The target is the peptidase S39 domain of Southern cowpea mosaic virus replicase polyprotein P2AB.

Target sequence: ILGSTYSVVETGGEPKSLVAVKSGDSTLGFGARVYHEGMDVLMVPHHVWYNDKPHTALAKNGRSVDTEDWEVEAACADPRIDFVLVKVPTAVWAKLAVRSTKVLAPVHGTAVQTFGGQDSKQLFSGLGKAKALDNAWEFTHTAPTAKGWSGTPLYTRDGIVGMHTGYVDIGTSNRAINMHFIMSCLVSKMETLPPE

Starting minibinder: MSIEEFMEKIDENLKEYYRTKDEDNIEGAREIVEEMKEALKKNPKLRKELKEFLKKKGFTIKGEE

Backbone model:
């Protein structure tokens, strides 16, 4: 079930890491600038990043930057995992005034907040809880979502615990991927991380 | 322990949690993830196994085909 109510988000009240992926005035989905153990990337659903529109842009705060063939750190097209991690140039982040949010492991029962909007500049948010599933790659959540909100991060007070990618059961449960687990696997395939 | 064995033990804990709602199983899964991360730091062969596991899972990773 999608959440019961949305709250209106005041201009500038959305998280600093949130970006919309747009084609013209249409919002295709959302992503976020995230950080985990030295990896600083755009987190976005595979089906949002690889879309069939002629032109797309990242947008925030009335600013936009056309997307380009930026380097992809990792991706998975499997609908149950459905992500791309894109190395976006620092200058693009600066132009959009986007800052990173750290990724944390999801905790069963923890409160989470989603953000979204469809074809308007008005954003909405919803509150819910993260709920564990029977595997480490994904979890469910009860925060409100709607069509066009694919990629909305699941925010907590301390960071992002996942990314909304779809539904487990039609109309009953929202599905999110466990980005902390995914990014931990990706970082761990590399040699020892540099000292902080 | 192999990557397959780490993943199986993580799944076993989460499946049991899903069935019983015993929070010890969530903590058990987390402990296994941490053990895997520590093993990966010390073991290049295990890191290679993880790369192959992720590729079979459908990942495309920079620098890997």
């Amino acid at each position: 079930i999608l959440g019961s109510t949305y709250s209106v988000v005041e201009t500038g009240g959305e998280p600093k890491s949130l970006v919309a992926v747009k084609s013209g005035d249409s919002t295709l989905g959302f992503g976020a600038r995230v950080y985990h153990e030295g990896m600083d990337v755009l987190m976005v659903p595979h089906h949002v990043w690889y879309n069939d529109k002629p032109h797309t842009a990242l947008a925030k705060n009335g600013r936009s930057v056309d997307t380009e063939d930026w380097e992809v750190e990792a991706a998975c097209a499997d609908p149950r995992i459905d992500f791309v991690l894109v190395k976006v140039p620092t200058a693009v982040w600066a132009k959009l005034a986007v800052r990173s949010t750290k990724v944390l492991a999801p905790v069963h029962g923890t409160a989470v907040q989603t953000f979204g909007g469809q074809d308007s500049k008005q954003l909405f948010s919803g509150l819910g809880k993260a709920k564990a599933l029977d595997n480490a790659w994904e979890f469910t959540h009860t925060a409100p979502t709607a069509k066009g909100w694919s990629g909305t991060p699941l925010y907590t007070r301390d960071g992002i615990v996942g990314m909304h990618t779809g539904y487990v059961d039609i109309g009953t449960s929202n599905r999110a991927i466990n980005m902390h687990f995914i990014m931990s696997c990706l970082v761990s395939k590399m040699e020892t991380l540099p000292p902080e | 322990m192999s990557i397959e064995e780490f993943m199986e033990k993580i799944d076993e804990n989460l499946k049991e949690y899903y069935r019983t709602k015993d929070e010890d199983n969530i903590e058990g899964a987390r402990e296994i993830v941490e053990e895997m991360k520590e093993a990966l730091k010390k073991n290049p062969k295990l890191r290679k196994e993880l790369k192959e596991f992720l590729k079979k899972k459908g990942f495309t990773i920079k620098g890997e085909e």

All structures and binding changes here are computed predictions, unconfirmed by measurement.

Q: The first variant mutates binder arginine 30 to leucine, lysine 51 to glutamine, lysine 57 to isoleucine and glycine 58 to methionine. Arg30 hydrogen-bonds to target Pro106, and the lysines touch target Lys189, Ile81 and Trp137. Is predicted recognition compromised?

A: Yes, severely. No reliable bound arrangement emerges, so contacts cannot explain the loss.

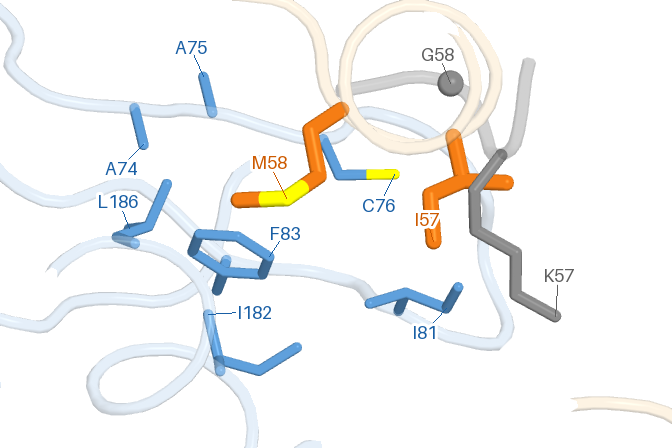
Glycine 58 to methionine and lysine 57 to isoleucine (old side chains gray, new orange), beside target Cys76 and Ile81 (blue). Dashes in these pictures mark polar contacts in a single prediction; the text counts only contacts that most of the models share.

Q: Characterise the effect of aspartate 11 to glutamate and lysine 62 to phenylalanine. Binder Asp11 grazes the target, while Lys62 forms salt bridges with target Glu71 and Glu73.

A: Predicted binding is impaired. Phenylalanine keeps the backbone hydrogen bond to target Glu73 and meets Val72 and Ala74, which probably cannot repay the lost charge pairing.

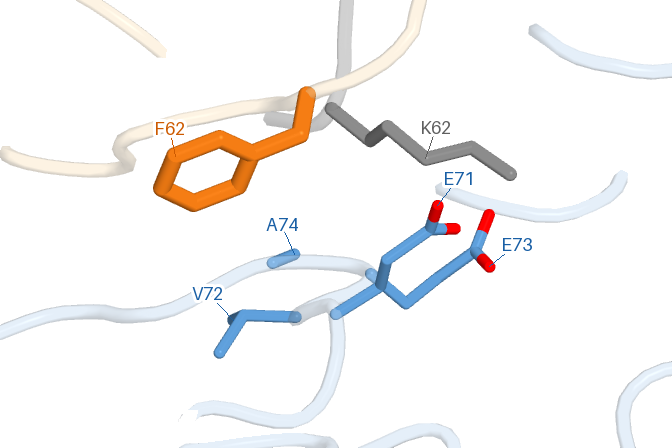
Lysine 62 to phenylalanine, beside target Glu71 and Glu73.

Q: Is modelled binding preserved, improved or reduced following lysine 21 to glycine, isoleucine 26 to leucine, leucine 40 to valine and arginine 47 to lysine? Binder Ile26 touches target His108 and Ala132; Arg47 touches target Lys189 and Glu191.

A: Slightly reduced. The new valine and lysine reach target Val187 and Ser188, but looser contact around His108 may outweigh this.

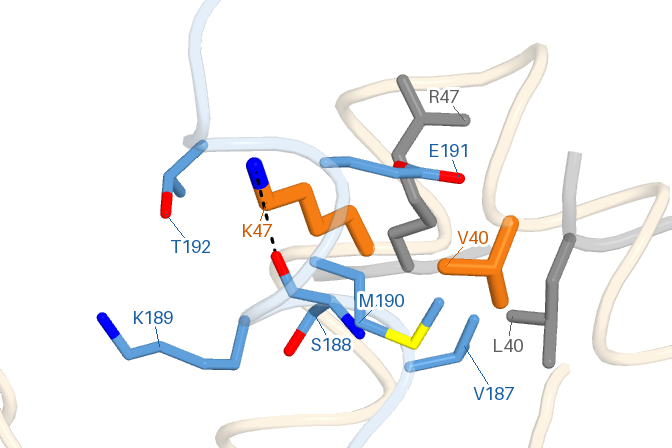
Arginine 47 to lysine and leucine 40 to valine, beside target Val187 and Ser188.

Q: Do lysine 15 to leucine, tyrosine 18 to histidine, valine 33 to isoleucine and glutamate 64 to phenylalanine compromise recognition? Binder Tyr18 lies against target Leu133 and Asp134, and Val33 against target Phe181.

A: No, predicted recognition improves, making this the best design so far. Histidine hydrogen-bonds to the target's Leu133 backbone, and the larger isoleucine retains Phe181. Either could help, but neither is tested alone.

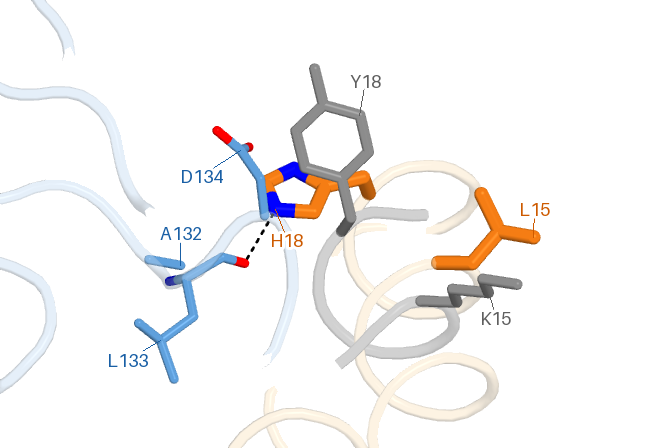
Tyrosine 18 to histidine and lysine 15 to leucine, beside target Leu133 and Asp134.

Q: Characterise the outcome of leucine 14 to tyrosine, alanine 39 to glutamate, leucine 50 to tyrosine and isoleucine 61 to leucine. Binder Leu14 touches target Leu133 through Asn135; Leu50 and Ile61 touch target Cys185 and Leu186, respectively.

A: Computed binding is impaired. The binder shifts, its Tyr14 hydrogen-bonding to target His180 and its Tyr50 meeting Leu186 and Met190. Binder Met7 loses target Trp137 and Phe181, though the contacts identify no clear culprit.

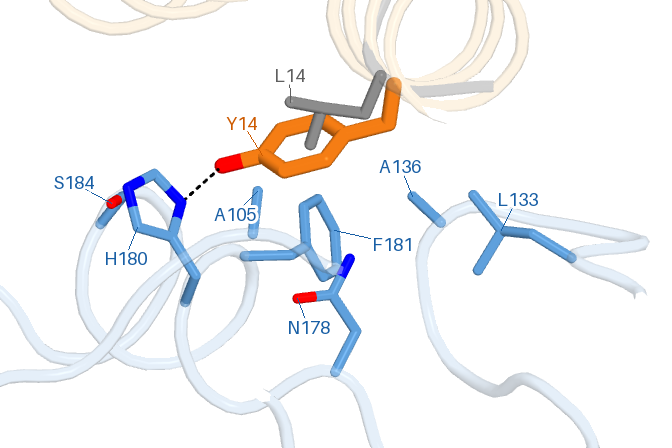
Leucine 14 to tyrosine near target His180 and Phe181, with the old binder overlaid on the new pose.

Q: How does binding fare after aspartate 11 to glutamate, tyrosine 17 to lysine, lysine 42 to threonine and threonine 60 to valine? Binder Tyr17 touches target Ala132, and Thr60 pairs backbones with target Ala75.

A: It is predicted to fall sharply. Valine keeps the backbone pairing, but the binder shifts and its Lys17 finds no lasting partner. Losing the aromatic ring may contribute.

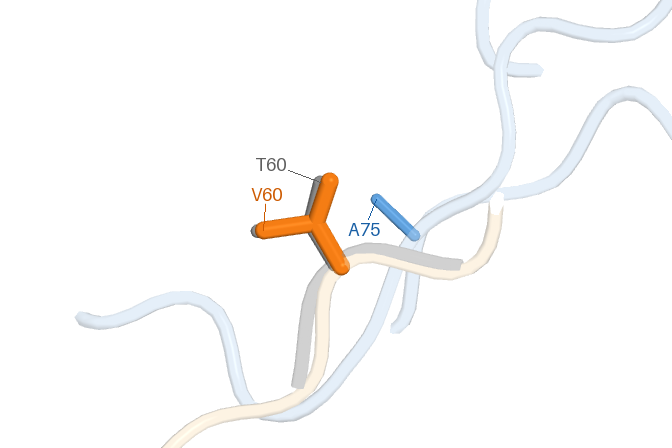
Threonine 60 to valine, beside target Ala75.

Q: Does recognition suffer with leucine 14 to tyrosine, lysine 21 to glycine, leucine 50 to tyrosine and threonine 60 to valine? The leucines touch the target's Leu133 loop and Cys185, and the threonine bonds to Ala75.

A: No, modelled recognition improves, and these mutations carry forward. The binder shifts: Tyr14 hydrogen-bonds to target His180 and rests on Phe181, while binder Tyr50 bonds to the target's Cys185 backbone and meets Leu186 and Met190. Tyrosine offers both a packing ring and a hydroxyl, but the same pair appeared in a losing variant, so the accompanying mutations evidently matter.

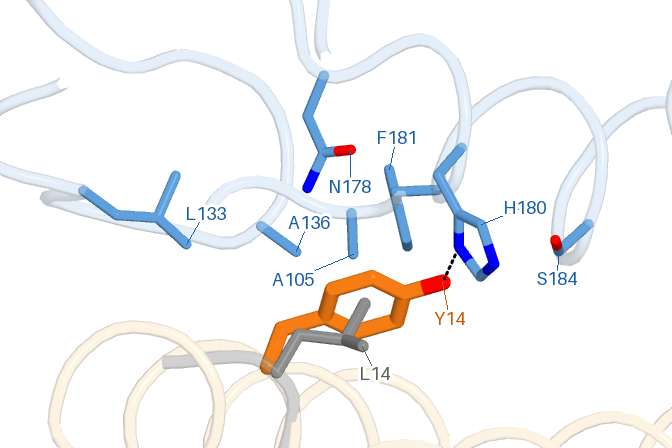
Leucine 14 to tyrosine near target Ala105, His180 and Phe181, with the old binder overlaid on the new pose.

Q: Characterise the effect of lysine 41 to aspartate and tyrosine 50 to tryptophan. Binder Lys41 touches target Leu193, and Tyr50 hydrogen-bonds to target Cys185.

A: Predicted binding is essentially unchanged, and the variant is set aside. Both interactions disappear, but tryptophan lies against target Cys185 and Leu186, and binder Met7 regains target Trp137 and Phe181, perhaps compensating.

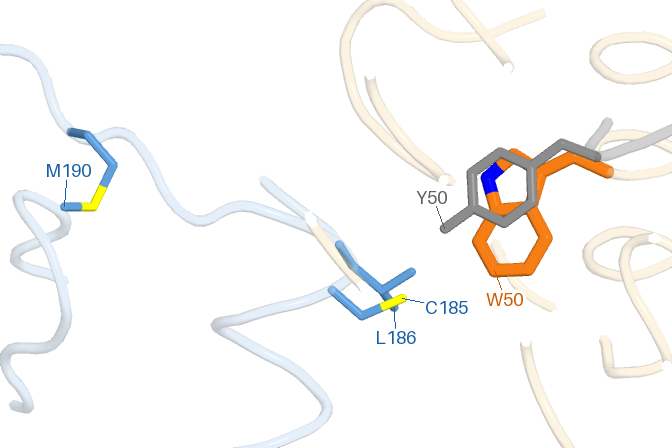
Tyrosine 50 to tryptophan, beside target Cys185, Leu186 and Met190.

Q: Is computed binding preserved, improved or reduced following leucine 40 to tryptophan, lysine 41 to serine, arginine 47 to glycine and phenylalanine 59 to alanine? The first three touch target Leu193 or Pro194; Phe59 sits among target Cys76, Ile81, Phe83, Trp137 and Leu186.

A: Greatly reduced. Tryptophan spreads across target Lys189, Met190 and Pro194, but alanine is too small to fill the hydrophobic pocket, probably the main cost.

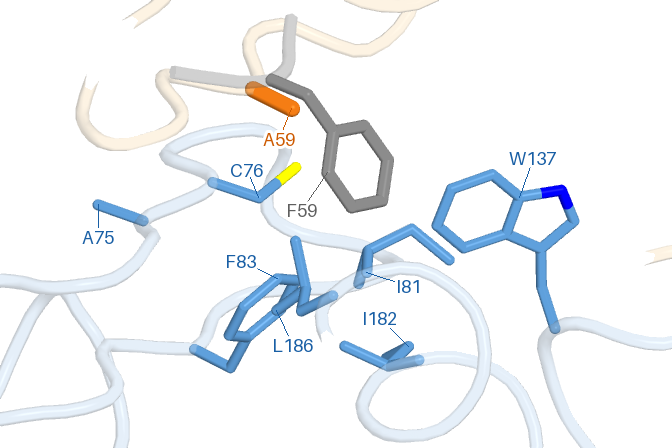
Phenylalanine 59 to alanine, beside target Ile81, Phe83 and Trp137.

Q: Do tyrosine 17 to tryptophan, isoleucine 26 to serine, lysine 37 to isoleucine and glycine 58 to valine compromise recognition? Binder Tyr17 and Ile26 touch target Ala105, and Lys37 hydrogen-bonds to the target backbone at Cys185 and Ser188.

A: Yes, predicted recognition is far poorer, with no dependable pose. Isoleucine cannot supply lysine's side-chain hydrogen bonds, and valine may strain the loop, but these explanations are conjecture.

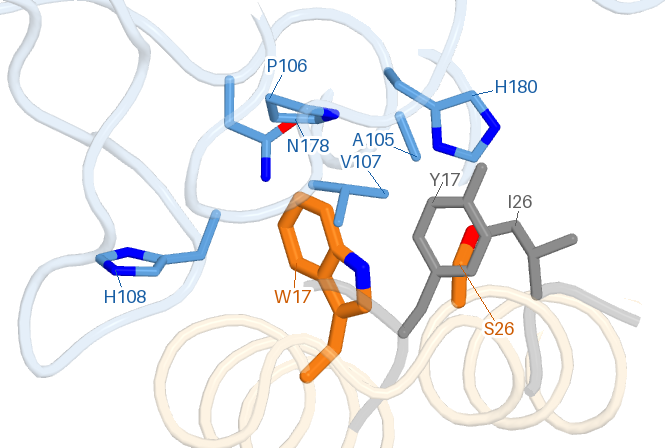
Tyrosine 17 to tryptophan and isoleucine 26 to serine, beside target Ala105, Val107 and His180.

Q: Characterise the outcome of aspartate 11 to tryptophan, histidine 18 to isoleucine, phenylalanine 59 to lysine and isoleucine 61 to asparagine. Their target partners include Ala136, His108, Phe83 and Met190, respectively.

A: Modelled binding is heavily impaired, and the binder cannot be placed reliably. Offering a charge to the hydrophobic pocket is one plausible cause.

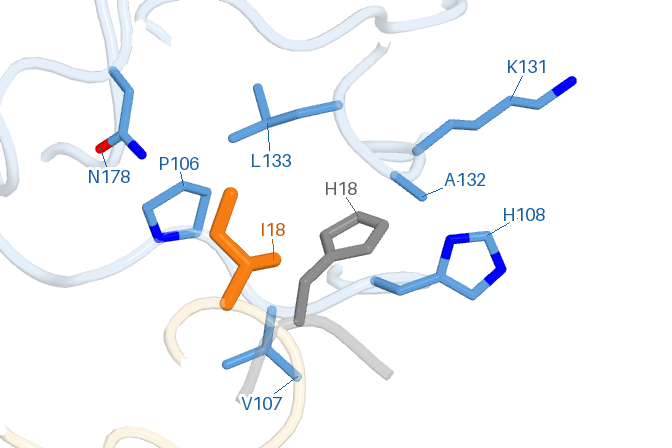
Histidine 18 to isoleucine, beside target His108 and Ala132.

Q: What happens to binding following isoleucine 26 to tryptophan, lysine 41 to tyrosine, arginine 47 to tyrosine and phenylalanine 59 to glutamate? These touch target His180, Leu193, Pro194 and the Phe83 pocket, respectively.

A: It is expected to drop steeply, and the pose is again uncertain. Every variant replacing binder Phe59 fares badly, suggesting an anchor, although none changes it alone.

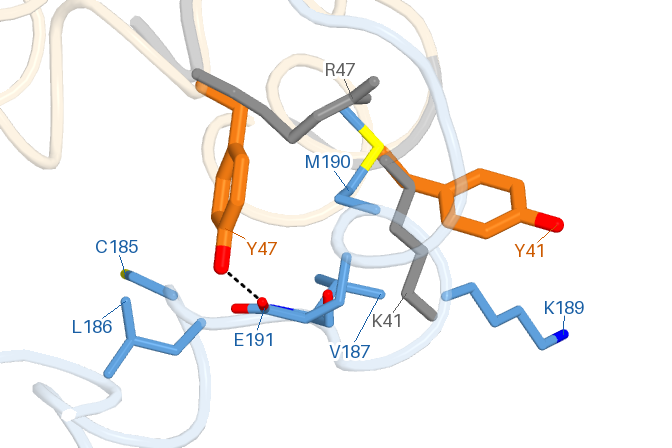
Arginine 47 to tyrosine and lysine 41 to tyrosine near target Lys189 and Met190, with the old binder overlaid on the new pose.

Q: Is recognition compromised by aspartate 11 to glutamate and isoleucine 61 to leucine? Binder Asp11 hydrogen-bonds to the target's Ala136 backbone, and Ile61 touches target Leu186 and Met190.

A: No, predicted recognition improves slightly, and both mutations are kept. The longer glutamate hydrogen-bonds to target Trp137 and reaches Phe181, while leucine meets Val187 and Met190. Each appeared in earlier losing variants, so any benefit probably depends on context.

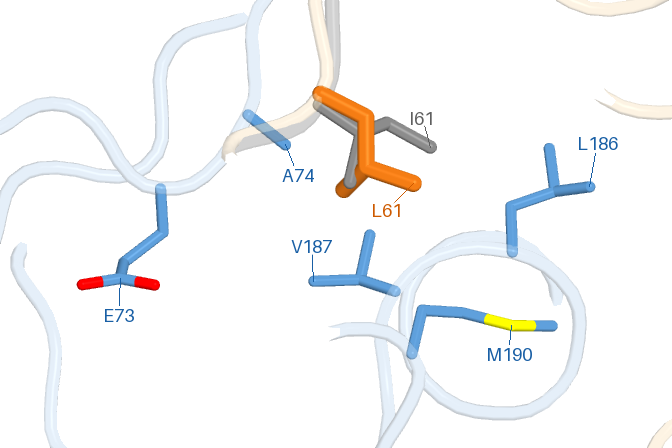
Isoleucine 61 to leucine, beside target Val187 and Met190.

Q: Characterise the effect of isoleucine 10 to tryptophan and histidine 18 to leucine. Binder Ile10 touches target Phe181 and Cys185; His18 touches target Pro106 through His108, Ala132 and Phe139.

A: Computed binding is impaired. The binder shifts, and tryptophan adds target Ser184. Leucine keeps the backbone bond to target His108 but loses Ala132 and Phe139. Either the added bulk or the lost histidine ring could be responsible.

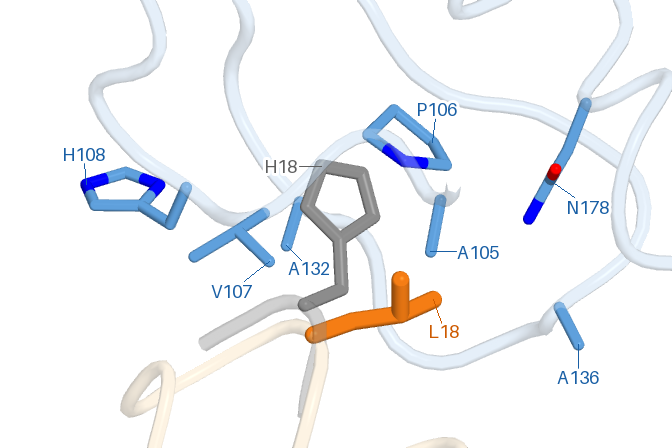
Histidine 18 to leucine, beside target Pro106, His108 and Ala132.

Q: Is predicted binding preserved, improved or reduced following glutamate 11 to aspartate and histidine 18 to tyrosine? Binder Glu11 bonds to target Trp137, and His18 to target His108.

A: Roughly preserved, so the best design so far stands. Tyrosine adds hydrogen bonds to the target backbone at Lys131 and Ala132, while aspartate trades Trp137 for the Ala136 backbone. The effects may cancel.

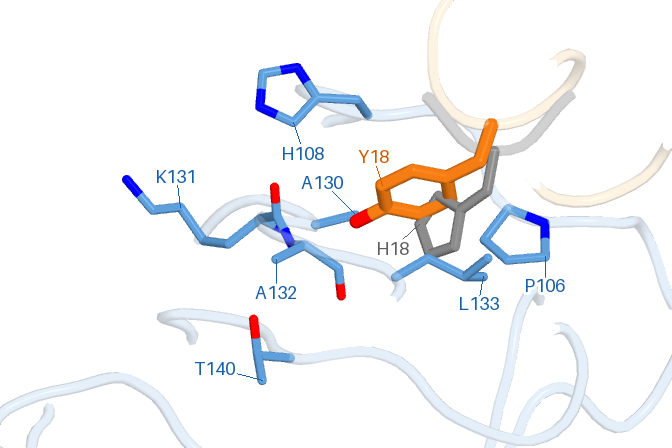
Histidine 18 to tyrosine, beside target His108, Lys131 and Ala132.

The best design overall combines the mutations of the fourth, seventh and thirteenth variants and is predicted to bind far better than the start: MSIEEFMEKIEENYLEYHRTGDEDNIEGAREIIEEMKEALKKNPKLRKEYKEFLKKKGFVLKGFE

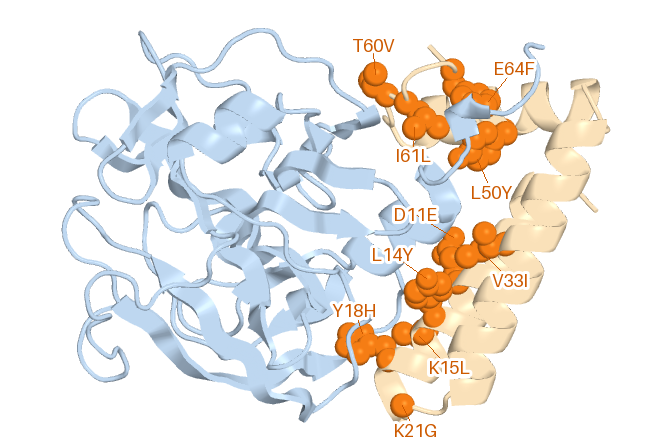
The final complex, with the target pale blue, the binder pale orange and side chains differing from the start as orange spheres.

The predictions favor a binder with Phe59 filling the target pocket around Ile81, Phe83 and Trp137. Nearby, binder positions 60 and 62 pair backbones with the target strand, and Lys62 complements target Glu71 and Glu73. Hydrophobic side chains at binder positions 7, 10, 33 and 61 cover the target helix from Phe181 to Met190, joined by tyrosine at 14 and a large aromatic at 50. Histidine or tyrosine suits binder position 18, while Glu11 and Lys37 supply hydrogen bonds.

Although the evidence comes from combined mutations, the predictions disfavor small or charged residues at binder position 59, losing the charge at 62, aliphatic residues at 18 and bulkier replacements for Gly58.